# Refining a minibinder against a bacterial cupin domain

The target was a quercetin 2,3-dioxygenase C-terminal cupin domain-containing protein from Saccharicrinis fermentans, possibly just one domain of it.

Target sequence: MWIYQDAWFNQGYFDKGVKINYLTHKQNNGVYLMVIEGSIQIAGEVLYKRDAIGITQAQNIQIKAQSECRLLLMETPMNW

Starting 70-residue minibinder: EIFFSSKGGAEIFIIKNGKLLDKSHIKFQLRFAENVLKEIEKLPEDYKGIPKEEVIENLKEHIKIFKKLQ

The predicted pose of the binder on its target:
């Protein structure tokens, strides 16, 4: 299977209290962030395992690990 | 502390505890999640150590939430 990548998949494993800045690769891309393990603080909410946030029109996304956590961040074009 | 840099008008939706917190623009949110599912399904099973099956299952549950509210 060929992977034509116009999407970005980023997995991270972070200790409690770590602050993460994610810079989007393209100005009009969207980000779908999913919590695989643990918890984070983002956009004034606390997200736990199986929770998610979708963000568009943002260039810099800041996340704070509330606990030791594992995240998947998926960035895609928004031209669908 | 959470910042969304470079311009105002960021669109945000949050799924927390199996619920969508803001039910505005559900059609857009559903299309976004469906596109993400399509892209992750293209990945090889062992791509970057991502737990693909678990992620797909969870994303499908999010899509069910959106479809129920549509």
């Amino acid at each position: 299977m060929w992977i034509y990548q116009d999407a970005w998949f980023n997995q991270g494993y972070f200790d409690k209290g770590v602050k993460i800045n994610y810079l989007t690769h393209k100005q009009n891309n969207g980000v779908y962030l999913m919590v695989i393990e643990g918890s984070i603080q983002i956009a004034g909410e606390v997200l736990y395992k199986r929770d998610a946030i979708g963000i568009t029109q943002a260039q810099n996304i800041q996340i704070k690990a509330q606990s030791e956590c594992r995240l998947l961040l998926m960035e895609t074009p928004m031209n669908w | 502390e959470i910042f969304f840099s470079s311009k105002g008008g960021a669109e945000i939706f949050i799924i927390k505890n199996g619920k969508l917190l803001d039910k505005s623009h559900i059609k857009f949110q559903l299309r976004f999640a469906e596109n993400v599912l399509k892209e992750i399904e293209k990945l090889p099973e062992d791509y970057k150590g991502i737990p693909k099956e678990e992620v797909i299952e969870n994303l499908k549950e999010h899509i069910k939430i959106f479809k129920k509210l549509q």

All structures and binding effects described here were computed, not measured. Target residues are labelled as such, and all others belong to the binder.

The binder's second strand lay along a target strand, with E11, F13 and I15 making backbone hydrogen bonds to target T56, G54 and A52. Its first helix covered target Y32, M74, M78 and W80. The following loop crossed target F9 and L72, and the second helix rested against target M34 and R50.

## Step 1: E41Y, Y47L, I50N

E41 had no stable contact with the target. In the loop between the helices, Y47 grazed target Q5 and F9, and I50 lay against target L72. The binder with these mutations was predicted to bind far less avidly than the starting design, which remained the running best.

Y41 found no partner and L47 settled on target F9, but N50 left target L72. Losing that hydrophobic contact was a plausible cost, though the mutations were not tested separately.

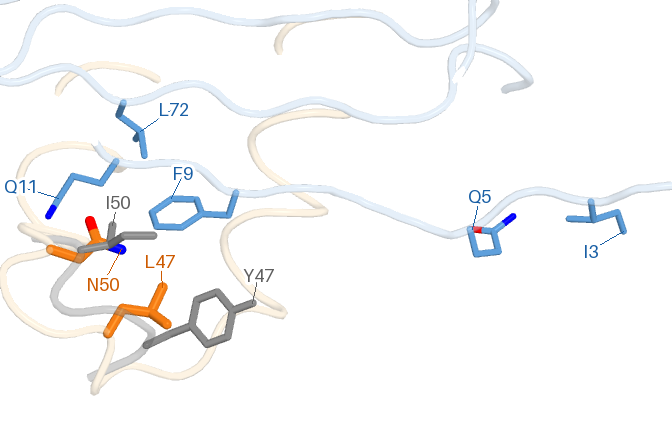
Y47L and I50N near target Q5, F9 and L72, with old side chains gray, new ones orange and target residues blue. Throughout, dashed lines are the polar contacts of just the one model drawn; a bond that most other predictions lack is treated as absent in the text.

## Step 2: E11K

On the second strand, E11 paired its backbone with that of target T56. The binder bearing E11K was modelled to engage the target more tightly, and it became the running best.

K11 kept the pairing and added a hydrogen bond from its backbone to target T56. Elsewhere, E57 gained a salt bridge to target R50. The lysine formed no salt bridge itself, so its benefit may have been indirect.

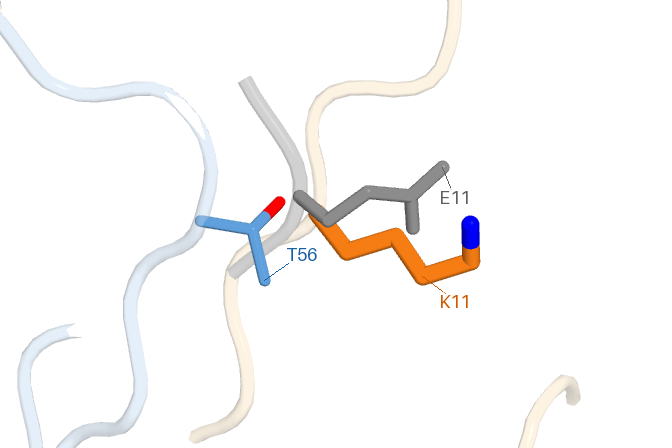
E11K beside target T56.

## Step 3: K11G, I40K, I50D

K11 bonded to target T56, first-helix I40 touched target F9, and I50 touched target Q11 and L72. This set underperformed the running best in the prediction and was dropped.

K40 still reached target F9, but G11 lost its bonds to target T56, and D50 merely brushed target Q11 and R70. Flexible glycine may have loosened the strand, while aspartate probably suited the leucine surface poorly.

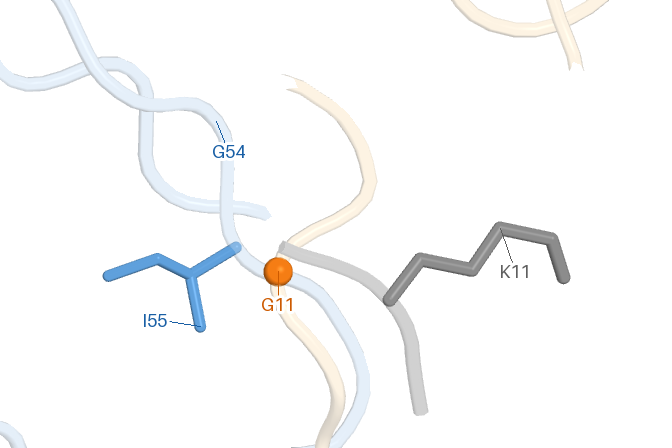
K11G near target G54 and I55, with the old binder overlaid on the new pose.

## Step 4: R31K

R31, on the first helix, lay against target W80 and hydrogen-bonded to its backbone. All told, the R31K variant was expected to bind about as strongly as the running best, and R31 stayed.

Lysine kept the packing without the hydrogen bond, suggesting that the bond contributed little.

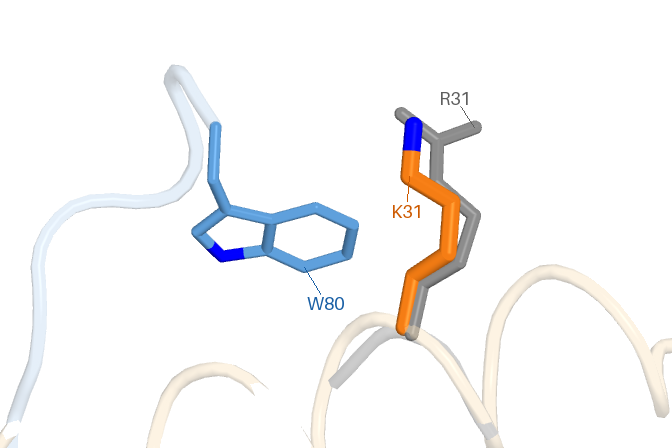
R31K beside target W80.

## Step 5: E1Y, I14M, N58Q

Terminal E1 paired with the backbone of target Q62, and second-strand I14 touched target E45 and I53. On the second helix, N58 touched target M34 and hydrogen-bonded to target R50. According to the model, these mutations likely diminished binding, so they were discarded.

Y1 lost the pairing, M14 additionally reached target A43, and Q58 kept its packing but no hydrogen bonds. Glutamine's extra length may have misplaced the amide, though the other mutations could have contributed.

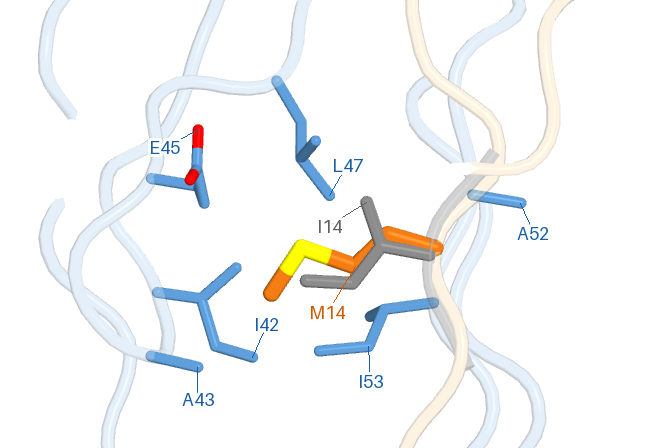
I14M among target A43, E45 and I53.

## Step 6: N35R, L43M, V55P

First-helix N35 touched target W80, loop residue L43 touched target F9, and second-helix V55 spanned target M34 and L72. Placed in the running best, the mutations seemed strongly unfavorable to predicted binding and were not kept.

R35 and M43 retained those partners. P55 lost target M34, and nearby G49 and P51 let go of target R70. Proline lacks the backbone hydrogen that helices use, so it may have distorted this region.

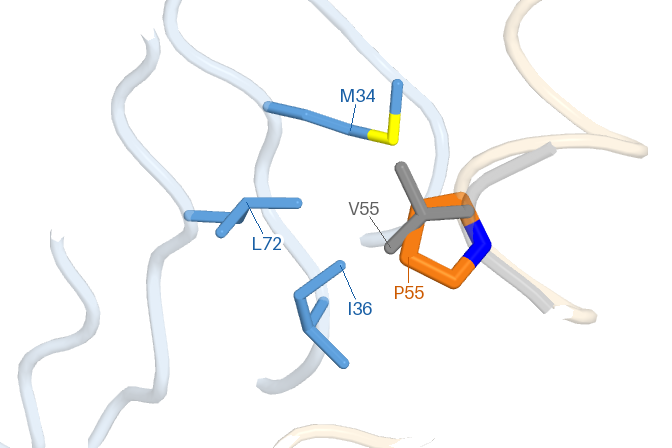
V55P near target M34, I36 and L72.

## Step 7: R31F, P51R, E61D

R31 contacted target W80, loop residue P51 rested on target R70, and second-helix E61 grazed target R50. The binder with these mutations was expected to bind far less avidly than the running best and was set aside.

F31 kept the packing, and D61 formed a salt bridge with target R50. R51 bridged to target E37 but sat close to the positive target R70. Repulsion, or the loss of proline's rigidity, may have outweighed the new bridges.

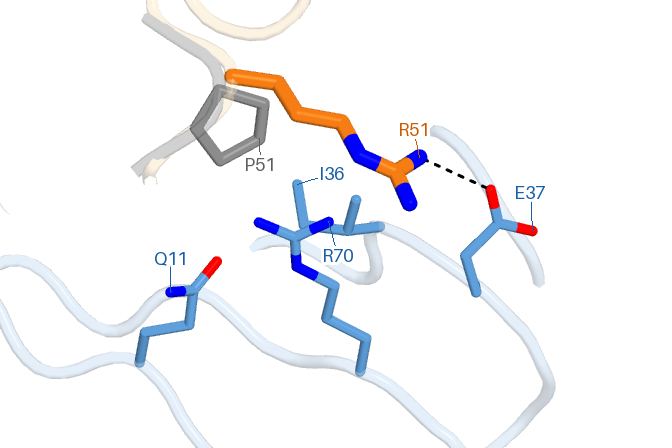
P51R near target I36, E37 and R70.

## Step 8: K16Y, F32V, I50H

Just beyond the second strand, K16 formed a salt bridge with target E45. First-helix F32 nestled among target residues including Y32, M78 and W80, while I50 touched target Q11 and L72. The binder bearing this set was predicted to engage far less tightly than the running best and was rejected.

The model could not place it reliably, leaving its contacts unknown. Removing a charge pair and hydrophobic packing together probably stripped away too much support.

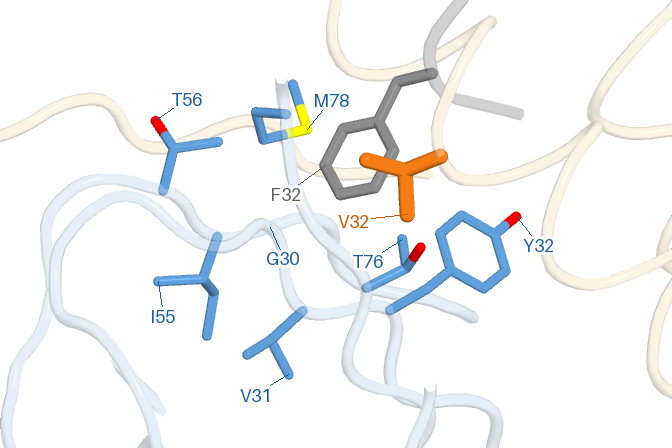
F32V near target G30, V31, Y32 and M78.

## Step 9: N58L

N58 sat against target M34 and R50, hydrogen-bonding to the arginine's backbone and side chain. In the calculation, N58L underperformed the running best, so asparagine stayed.

Leucine preserved the packing but could not make those bonds, and G49 lost its bond to target R70. This lone mutation suggested that the amide mattered beyond filling space.

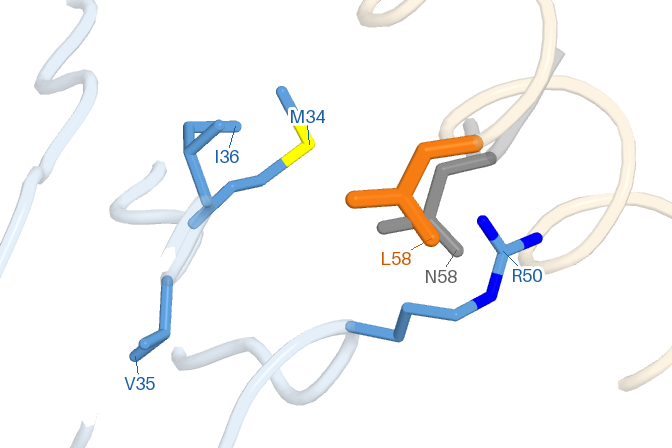
N58L beside target M34 and R50.

## Step 10: E1H, I15T, N35R

E1 and I15 made backbone bonds to target Q62 and A52, respectively, and N35 touched target W80. Overall, this variant was computed to bind more weakly than the running best and was dropped.

H1 lost its bond, T15 kept its own, and R35 added one to target T76. Elsewhere, H62 lost its hydrogen bond to target Y32, and K16 left target L47. These scattered losses singled out no one mutation.

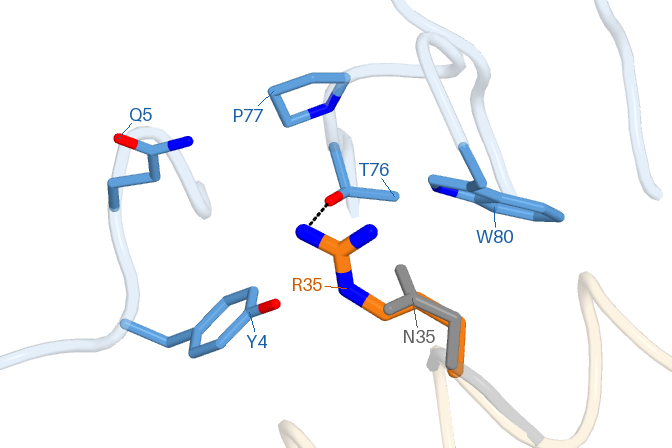
N35R near target T76, P77 and W80.

## Step 11: N35L

Here N35, which leaned on target W80, was changed alone. From what the model said, N35L likely diminished binding, and it was not adopted.

Leucine touched target T76 instead, and E57 lost its salt bridge to target R50. Giving up the tryptophan contact may have hurt, although keeping it had not rescued either set containing N35R.

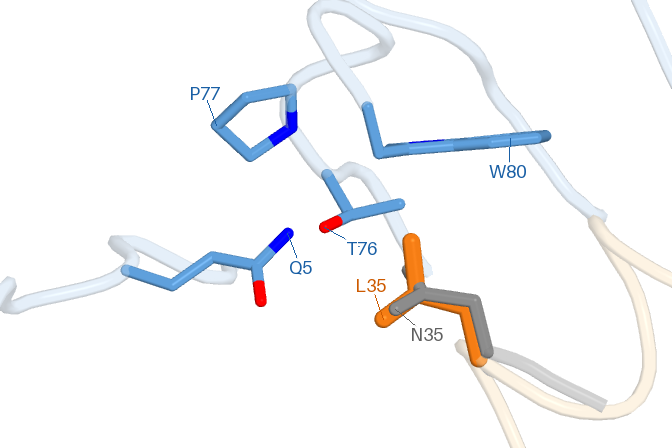
N35L near target T76 and W80.

## Step 12: L43F, K48L, E57Y

In the loop, L43 touched target F9 and K48 hydrogen-bonded to that residue's backbone. Second-helix E57 bridged to target R50. Introduced into the running best, these mutations appeared highly unfavorable to modelled binding and were discarded.

F43 and L48 both lay against target F9, and the backbone of L48 bonded to target Q11. However, the lysine's hydrogen bond and the salt bridge disappeared. Added hydrophobic bulk apparently failed to replace specific polar contacts.

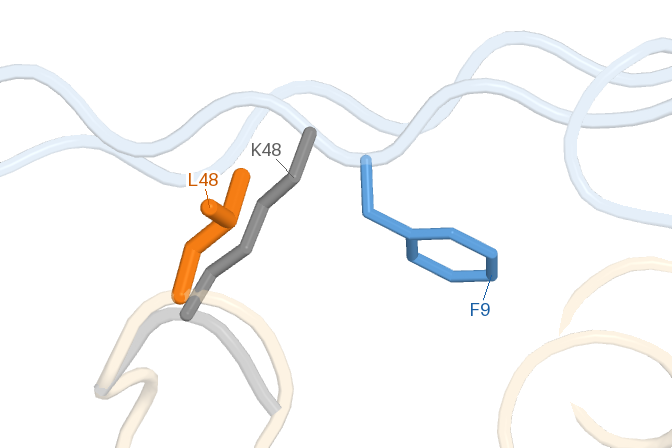
K48L beside target F9.

## Step 13: K42R, P51R, E54D

First-helix K42 had no lasting target contact, P51 rested on target R70, and second-helix E54 sat near the similarly charged target E37. The binder with this set was predicted to bind much less avidly than the running best, which stood.

R42 reached target Y4, while R51 and D54 had no steady partners. With P51R again in a large loss, the loop may have needed its proline, though that mutation was never isolated.

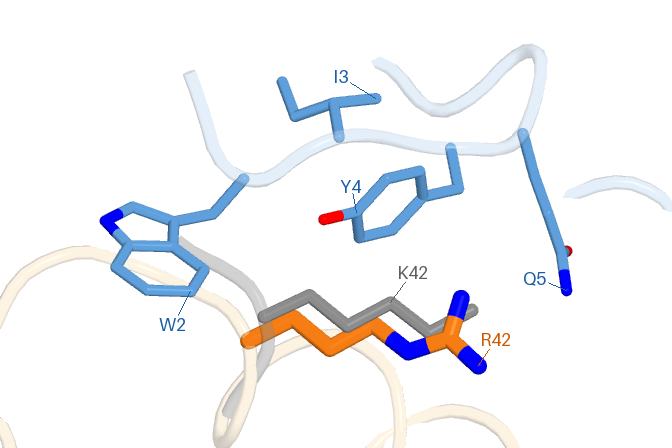
K42R near target W2, I3, Y4 and Q5.

## Step 14: F28E, Q29F, I40V

Along the first helix, F28 touched target T56, M78 and W80, Q29 had no regular partner, and I40 touched target F9. The binder bearing these mutations was modelled to engage more tightly and became the running best.

E28 retained only target M78, which F29 now also touched, and V40 kept target F9. In the strands, F4 gained target I55 and F13 gained target I53, while some neighboring contacts lapsed. Moving the aromatic ring may have seated the binder better, but the credit belonged to the whole set.

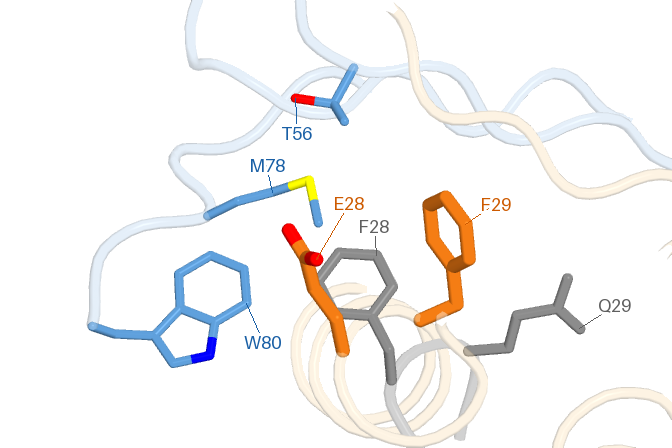
F28E and Q29F near target T56, M78 and W80.

## Step 15: F4L

F4, on the first strand, lay against target A43 and I55. In predicted binding, F4L roughly matched the running best, and F4 was retained.

Leucine made no steady contact, while I14 regained target E45. The ring's packing was apparently either dispensable or compensated.

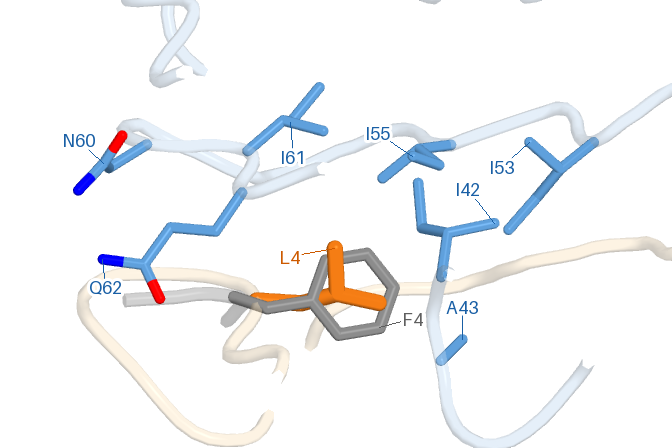
F4L near target A43, I55 and I61.

## Step 16: I12N, F29M, N58K

Second-strand I12 touched target I55, F29 touched target M78, and N58 touched target M34 and bonded to target R50. Altogether, the variant was expected to bind far more weakly than the running best and was rejected.

N12 touched target I53 and I55, M29 lost its contact, and K58 abandoned target R50 for the backbones of target V35 and K49. That shift echoed earlier losses at position 58, though the missing ring or a polar group against isoleucines could also have hurt.

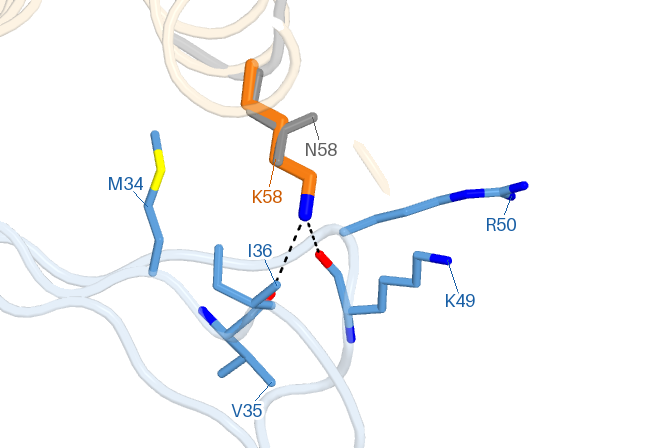
N58K near target M34, V35, K49 and R50.

## Step 17: E57V

By this point, E57 only brushed target R50. The model indicated that E57V likely had little effect on binding, and it was not carried forward.

Valine made no lasting contact, and there had probably been little left to lose.

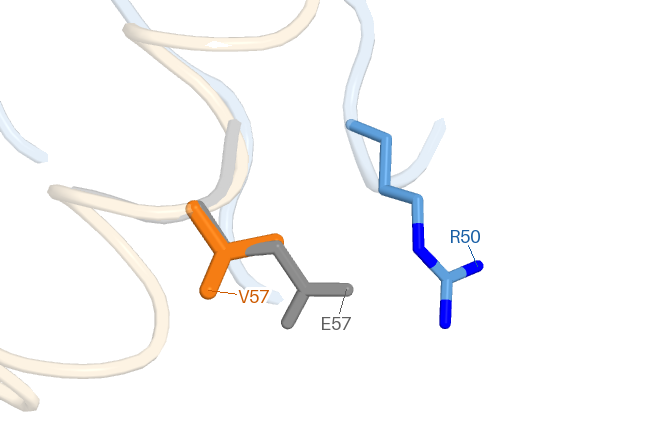
E57V near target R50.

## Step 18: E1Q, N35K, E39H

E1 now had no steady partner. On the first helix, N35 bonded to target Q5 and touched target W80, while E39 touched target A7. Added to the running best, these mutations seemed favorable to predicted binding and were kept.

Q1 only grazed target Q62. K35 lay along target T76 and W80 and bonded to the backbone of target P77. H39 touched target A7, F9 and T76, hydrogen-bonding to the threonine. Combining packing with hydrogen bonds plausibly helped, although no mutation was tested alone.

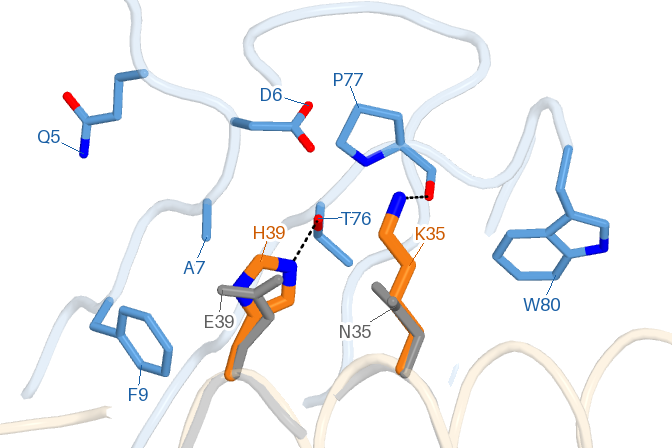
E39H and N35K among target A7, F9, T76, P77 and W80.

## The final design

The overall best carried E1Q, E11K, F28E, Q29F, N35K, E39H and I40V. It was predicted to bind far better than the start, with a confidently modelled interface.

Final sequence: QIFFSSKGGAKIFIIKNGKLLDKSHIKEFLRFAEKVLKHVEKLPEDYKGIPKEEVIENLKEHIKIFKKLQ

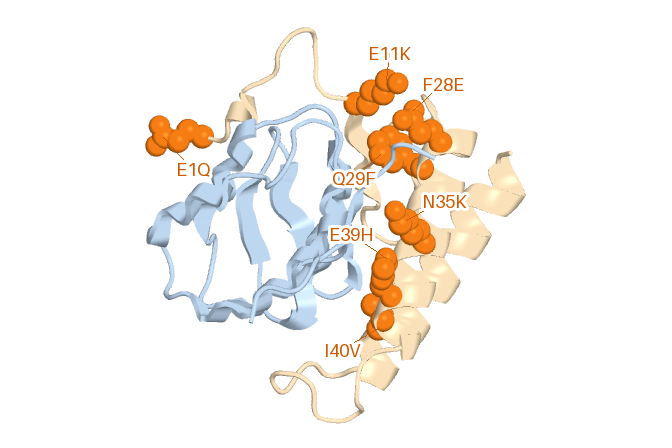
The final complex, with the target pale blue, the binder pale orange and side chains that differ from the start as orange spheres.

## What this target wants from a binder

The predictions favored a strand paired with target A52, G54 and T56 through binder positions 15, 13 and 11, with lysine preferred over glutamate at 11. Nearby, K16 met target E45.

On the first helix, they favored hydrophobic coverage of target Y32, M74, M78 and W80, supplied by aromatic F29 and F32 and the smaller V36. K35 and H39 added side chains that could both pack and hydrogen-bond. Further along, the favored designs kept hydrogen-bonding K48, hydrophobic I50 and V55 against target L72, rigid P51 against target R70, and the short amide of N58 beside target R50. Many of these preferences rested on grouped mutations, whereas R31K, F4L and E57V individually made little difference.

The predictions argued most directly against leucine at 35 or 58. Less directly, they discouraged longer side chains at 58, polar residues at 50, arginine at 51, glycine at 11, proline at 55 and a smaller residue at 32.